# Reshaping a nanobody against a hemerythrin-like protein

The target is a hemerythrin-like domain-containing protein from Actinomycetota, or possibly one domain of it.

Target sequence: MSLVQWSDDLKTGVCGVDCQHKALIRMLSGLYSIAEKSQDREVVSEAASLLADFVVEHFQCEEKTMRDIVYPAYESHKKQHDEFACKVAEIVQHFDESGDNGSLTTSVQSYMVPWLIEHFTKTDKEMAGFIAGGPSGKAA

Starting nanobody, numbered sequentially rather than by an antibody scheme: DVQLVESGGGLVQPGGSLRLSCAASESGVRIHVVAWYRQGPGEQRELVAVIFDEEFLFYADSVKGRFTISRDNAKNMVYLLMSNLRPEDTAVYYCNRGTKGPWGQGTQVTVSS

Predicted starting complex, target first:
């Protein structure tokens, strides 16, 4: 059973953002699959570490874009990023301490996936709408 | 944590091919989940490809269809086969295990006519 798959409903319309969102979804599925099947703690830890690194990298790219365009909701958007990145780091650290695959897969399925879907479809689409309209706006 | 060492870079003409290699700096350490990144002059480091296992691979859209990541478990090596290279692929390429280890020196790929 697939954990999550990319769909066009998730598109923001900003190619760079959509490309990284696809990567995040693929990485979540990869981590979940490895954690479900691997008895090798180091393999799971490596996958979790890679996901955590990419989350930070992705958020930094979005935050740079928001600063460059003087995005009005930058601070509230970044606050969501900081909260999620902190939680992901805690989840990864907990796995490194416990080796508990079940706890990790639960965190991915019940926390990370729903959070990212909501963030992509609401908060990031608001940012994408601002980018598309620009400061002068093209909308009606 | 074990450092990974990149090799196989070089100067190549547009349309050419190179195979990069990624190895652990220490014997006895098995390489599993590996990402390739690249960093062009003055640019941020960019994710290029990831191998989770034989069934889960990721490629950035900019390289999909041209680059292939693979693993040889017997040699404990990960490879990045780059085909149909373009000038914009010019960068230092790094392989890494995410946040668990230091970055290596990388291997330079230069695509120039």

Every structure and binding outcome here is a computed prediction, and nothing is measured.

## CDR2 aromatics and the CDR3 loop

Trial 1 combines F56V and G98N. In the starting binder, Phe56 of CDR2 lies across target Arg26, Ser29, Gly30 and Ser33, while Gly98 of CDR3 only grazes target Ser49, Leu50 and Asp53. The predicted outcome for target engagement is a large loss. Asn98 meets target Leu50, but Val56 holds no lasting contact. Losing the ring is a plausible cause, although the two changes cannot be separated.

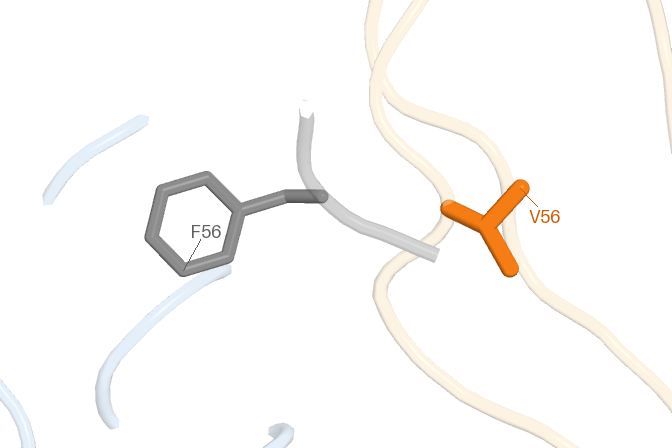
F56V is shown with the old binder overlaid on the new pose, the old side chain gray and the new orange; target residues, blue in close-ups, are too distant to appear here. These views use one predicted model apiece and draw its polar contacts as dashes; the text counts only contacts that most of the models share.

Trial 2 makes F56L alone, replacing the same ring with a branched hydrophobic side chain. The modeled complex suggests much looser binding than the parent, meaning the best design so far. Leu56 touches target Ser33 and Ile34, and binder Arg97 no longer rests against target Glu46. A glycine such as target Gly30 leaves a shallow patch on a helix, which a flat ring probably covers better than leucine can.

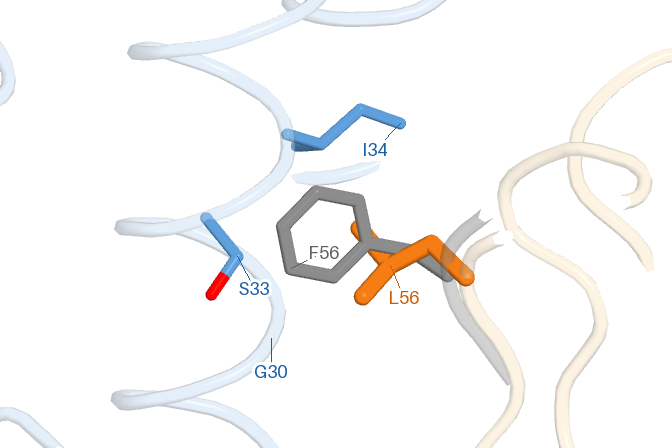
F56L is shown with target Gly30, Ser33 and Ile34, the old binder overlaid on the new pose.

Trial 3 makes T99D in CDR3, where Thr99 hydrogen-bonds to target Ser49 and leans on target Asp53. Relative to the parent, this makes the predicted interaction weaker. Asp99 loses both contacts and sets its negative charge beside that of target Asp53, so repulsion likely adds to the cost.

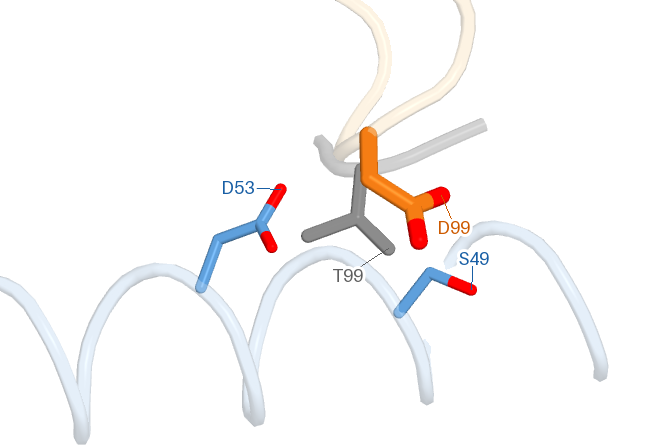
T99D is shown with target Ser49 and Asp53.

Trial 4 pairs F52W with G98M. Binder Phe52 nestles among target Met27, Gly30, Ile34, Ala47 and Leu50, whereas Gly98 hardly reaches the target. This mutant should bind far less avidly than the parent, according to the prediction. Trp52 keeps those neighbors except Gly30, and Met98 meets target Glu46, Ser49 and Leu50, but binder Ala35, Arg97 and Thr99 all lose packing. One or both larger side chains may be propping the surfaces apart.

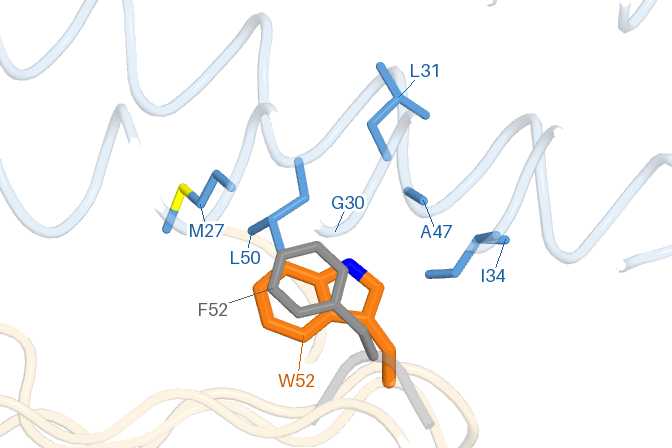
F52W is shown with target Met27, Gly30, Leu31, Ile34, Ala47 and Leu50.

## The acidic patches and the base of CDR2

Trial 5 makes R30L in CDR1, where Arg30 forms a salt bridge with Asp40 in a target loop. The computed verdict is an impaired binder. Leu30 finds no stable partner, so the change appears to give up a charge pair for nothing in return.

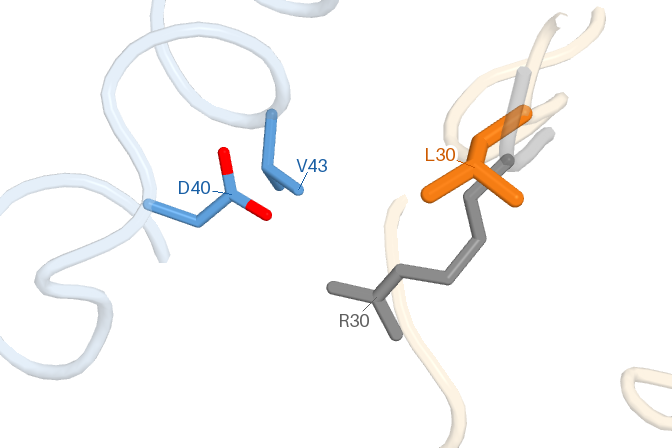
R30L is shown with target Asp40 and Val43.

Trial 6 makes V50P at the base of CDR2, where binder Val50 rests against target Leu50. The predicted result for engagement is a loss. Pro50 only skims that leucine. Proline also lacks a backbone amide hydrogen and restricts the chain's shape, so it may disturb the strand leading into the loop.

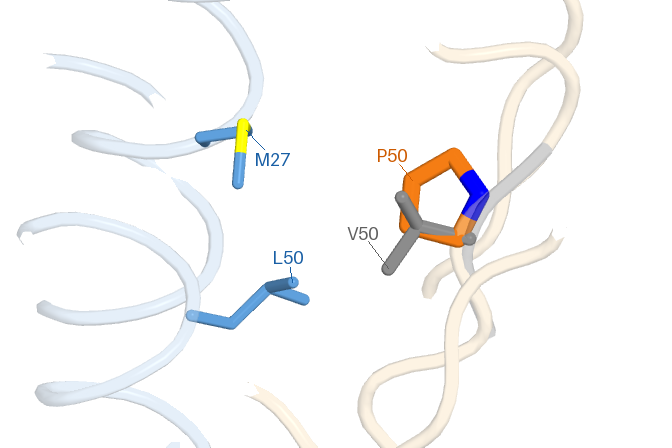
V50P is shown with target Met27 and Leu50.

Trial 7 makes G98D, replacing the glycine that brushes target Ser49, Leu50 and Asp53. The model suggests that this loosens binding, so the starting design remains the parent. Asp98 sits close to target Asp53. As with T99D, repulsion between neighboring carboxylates is the likely reason.

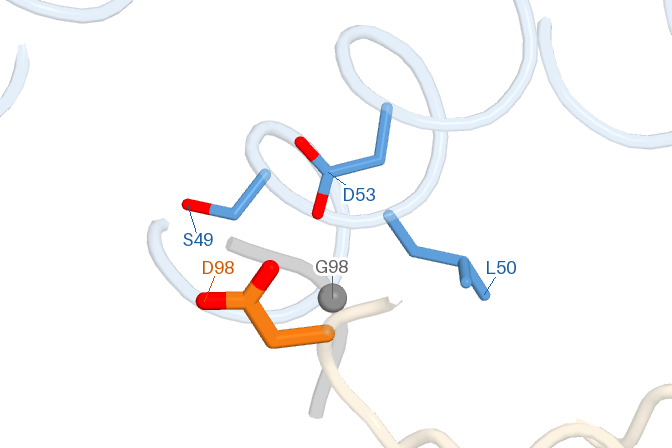
G98D is shown with target Ser49, Leu50 and Asp53.

Trial 8 combines H32K and T99L. Binder His32 touches target Val43, and Thr99 contacts target Ser49 and Asp53. Together the changes make the predicted interaction stronger, and both are carried forward.

Lys32 keeps the Val43 contact, lies along target Glu42 and forms salt bridges with both Asp40 and Glu42. Leu99 gives up the Ser49 hydrogen bond, but makes a backbone hydrogen bond with target Asp53 and rests against Asp53 and Glu57. These gains seem to outweigh binder Arg97's lost packing against target Glu46, though neither change can be credited alone.

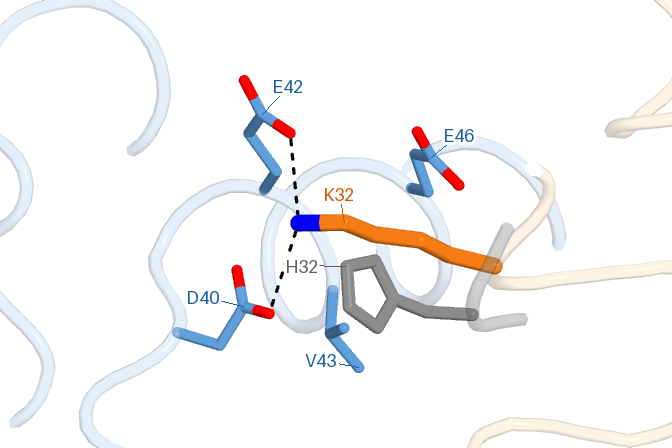
H32K is shown with target Asp40, Glu42, Val43 and Glu46.

## The tip of CDR2 and the CDR3 contacts

Trial 9 combines F56H and L99S. In the new parent, Phe56 has no persistent target contact, while Leu99 engages target Asp53 and Glu57. The mutant is expected to bind far less avidly. His56 touches target Gly30 and Ser33, and Ser99 hydrogen-bonds to target Ser49 and Asp53. Binder Arg97 and Lys100 also gain contacts, but Lys32 and Phe58 lose some packing, and Asp61 loses a salt bridge with target Lys22. The new contacts apparently do not repay these losses and the removal of two hydrophobic side chains.

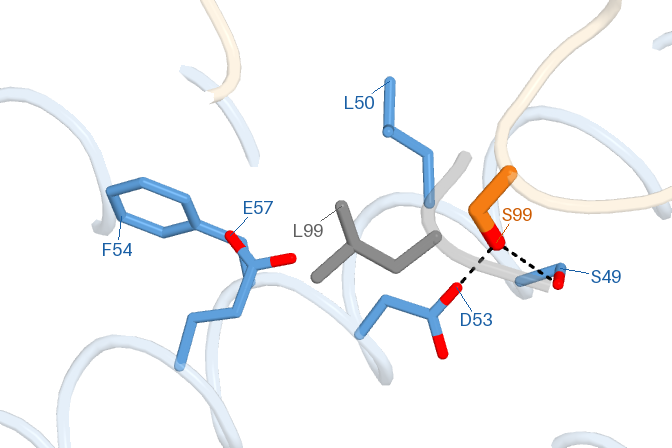
L99S is shown with target Ser49, Leu50, Asp53, Phe54 and Glu57.

Trial 10 makes D53G and F56L in CDR2. The binder's own Asp53 only brushes target Ile34, and Phe56 has no settled partner. The computed verdict is a severely impaired binder. Neither new residue holds the target, while binder Val33 slips from target Val43 and Phe52 from target Met27. Direct contacts at the changed positions do not explain so large a loss; an altered loop shape might.

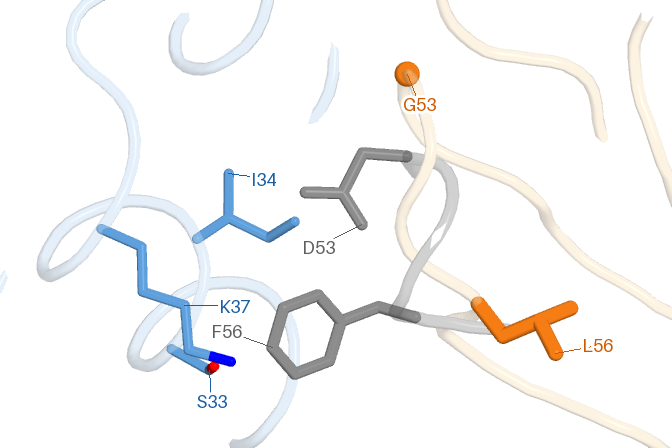
F56L and D53G are shown with target Ser33, Ile34 and Lys37.

Trial 11 makes G98R, where the parent's glycine lightly touches target Leu50 and Asp53. The predicted outcome is an improvement, and this design becomes the parent. Arg98 lies against target Ser49 and Asp53 and forms a salt bridge with the latter, although binder Ala35 loses touch with target Leu50. Compare G98D: opposite charges at one position give opposite outcomes, which points to charge pairing with target Asp53.

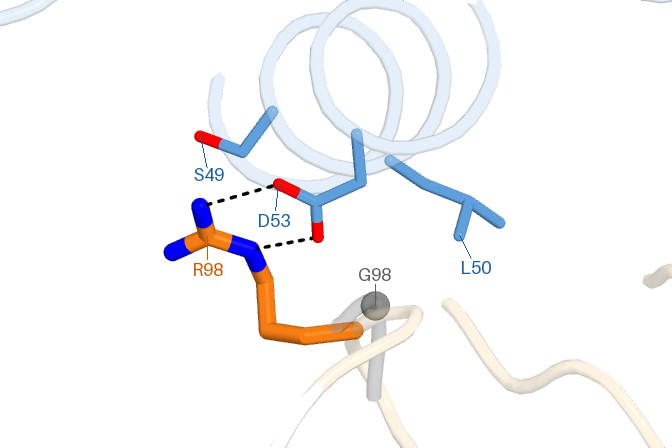
G98R is shown with target Ser49, Leu50 and Asp53.

## Packing along the target helices

Trial 12 makes F58S in CDR2, where Phe58 covers target Arg26 and Met27. The modeled complex indicates looser binding than the parent. Ser58 makes only glancing contact with Arg26, probably because it is too short to replace the ring's broad surface.

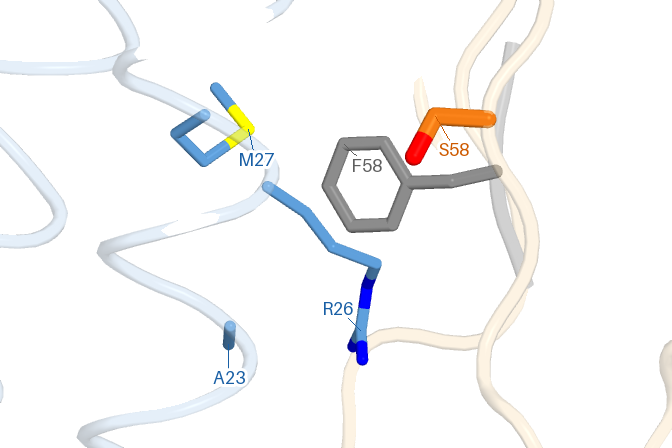
F58S is shown with target Ala23, Arg26 and Met27.

Trial 13 makes L99K. Binder Leu99 now lies against target Asp53, Phe54 and Glu57 and retains its backbone hydrogen bond. The change makes the predicted interaction much weaker. Lys99 keeps only the packing against target Asp53 and forms no salt bridge. Binder Arg98 gains one with target Glu46, but Val33 loses its backbone hydrogen bond to that residue, and both Val33 and Phe52 lose some packing. Despite the nearby acids, fit seems to matter more than positive charge at position 99.

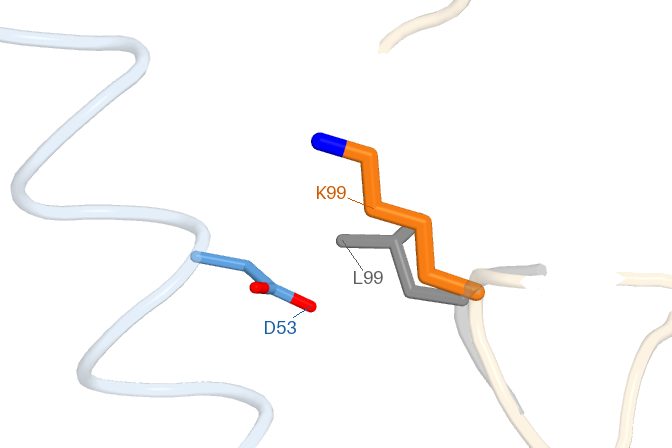
L99K is shown with target Asp53, the old binder overlaid on the new pose.

Trial 14 combines V33I and D53M. Binder Val33 sits against target Val43, Glu46 and Ala47, with a backbone hydrogen bond to Glu46, while binder Asp53 grazes target Ile34. The mutant is predicted to bind far less avidly than the parent. Ile33 loses the hydrogen bond and the Val43 contact, Met53 finds no lasting partner, and binder Lys32, Phe52 and Phe58 each lose packing. Crowding at position 33 or a disturbed CDR2 could be responsible.

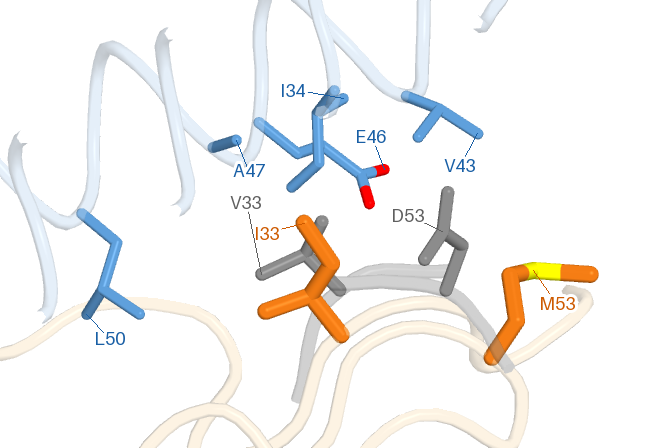
V33I and D53M are shown with target Ile34, Val43, Glu46, Ala47 and Leu50.

Trial 15 makes V50F. In this parent, Val50 only just reaches target Met27 and Leu50. The computed verdict is an improved binder, and the change is kept. Phe50 presses against target Arg26 and Met27. Binder Phe56 regains target Arg26 and Ser29, and binder Leu57 replaces Tyr59 in making a backbone hydrogen bond with Arg26. Although binder Val33 and Phe58 give up some packing, the ring likely fills spare space and helps seat CDR2 on the helix.

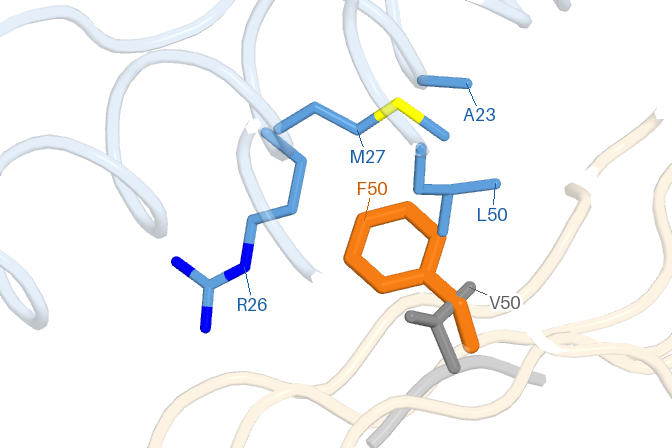
V50F is shown with target Ala23, Arg26, Met27 and Leu50.

Trial 16 makes F50I, replacing the ring that touches target Arg26 and Met27. The predicted outcome is a large loss, so Phe50 stays. Ile50 contacts target Met27 and Leu50 but misses Arg26. Binder Phe52 and Phe56 lose packing, and binder Lys64 comes close to the like-charged target Arg26. Hydrophobicity alone appears insufficient here; the ring's reach and shape probably matter.

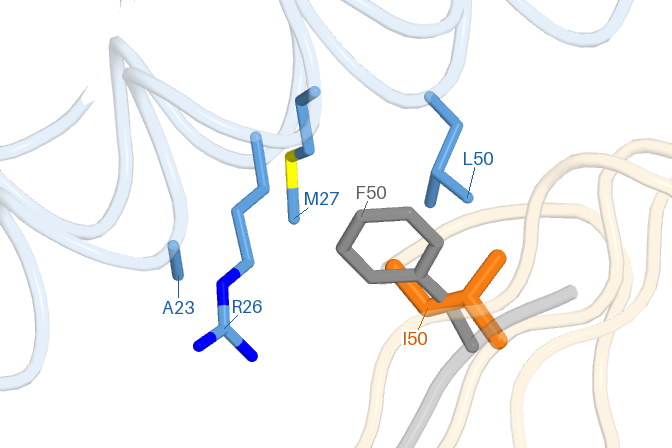
F50I is shown with target Ala23, Arg26, Met27 and Leu50.

## The whole interface

The best design comes from trial 15 and carries H32K, V50F, G98R and T99L. It is predicted to bind far better than the start, and its interface is modeled with confidence.

Final sequence: DVQLVESGGGLVQPGGSLRLSCAASESGVRIKVVAWYRQGPGEQRELVAFIFDEEFLFYADSVKGRFTISRDNAKNMVYLLMSNLRPEDTAVYYCNRRLKGPWGQGTQVTVSS

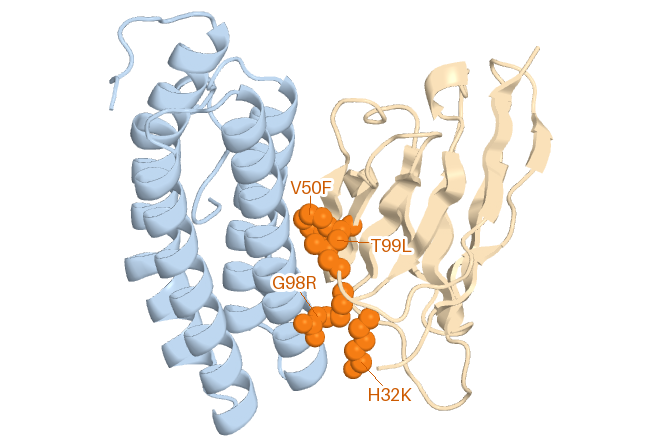
The final complex is shown with the target pale blue, the binder pale orange and the side chains that differ from the start as orange spheres.

The predictions favor aromatic rings at binder positions 50, 52, 56 and 58, facing the target helix from Lys22 to Ile34. Single changes support phenylalanine at 50, 56 and 58, while the case for Phe52 rests on its contacts and one paired trial.

They also favor positive side chains that reach the target's acids: binder Arg98 at target Asp53, Arg97 at Glu46, and Lys32 at Asp40 and Glu42. Lys32 is never tested alone, and Arg97 is never varied. Arginine is preferred over leucine at binder position 30 in the starting design, although its salt bridge is absent from the final model. Binder Val33 and Leu99 supply close aliphatic packing and backbone hydrogen bonds. The binder's acids pair with target lysines, Asp53 and Glu55 with Lys37 and Asp61 with Lys22.

The predictions argue against acids at binder positions 98 and 99, lysine at 99, proline or isoleucine at 50, and smaller side chains at 56 and 58. Less certainly, since the evidence comes from paired changes, they also discourage adding bulk at 33 or 52 and replacing the binder's Asp53.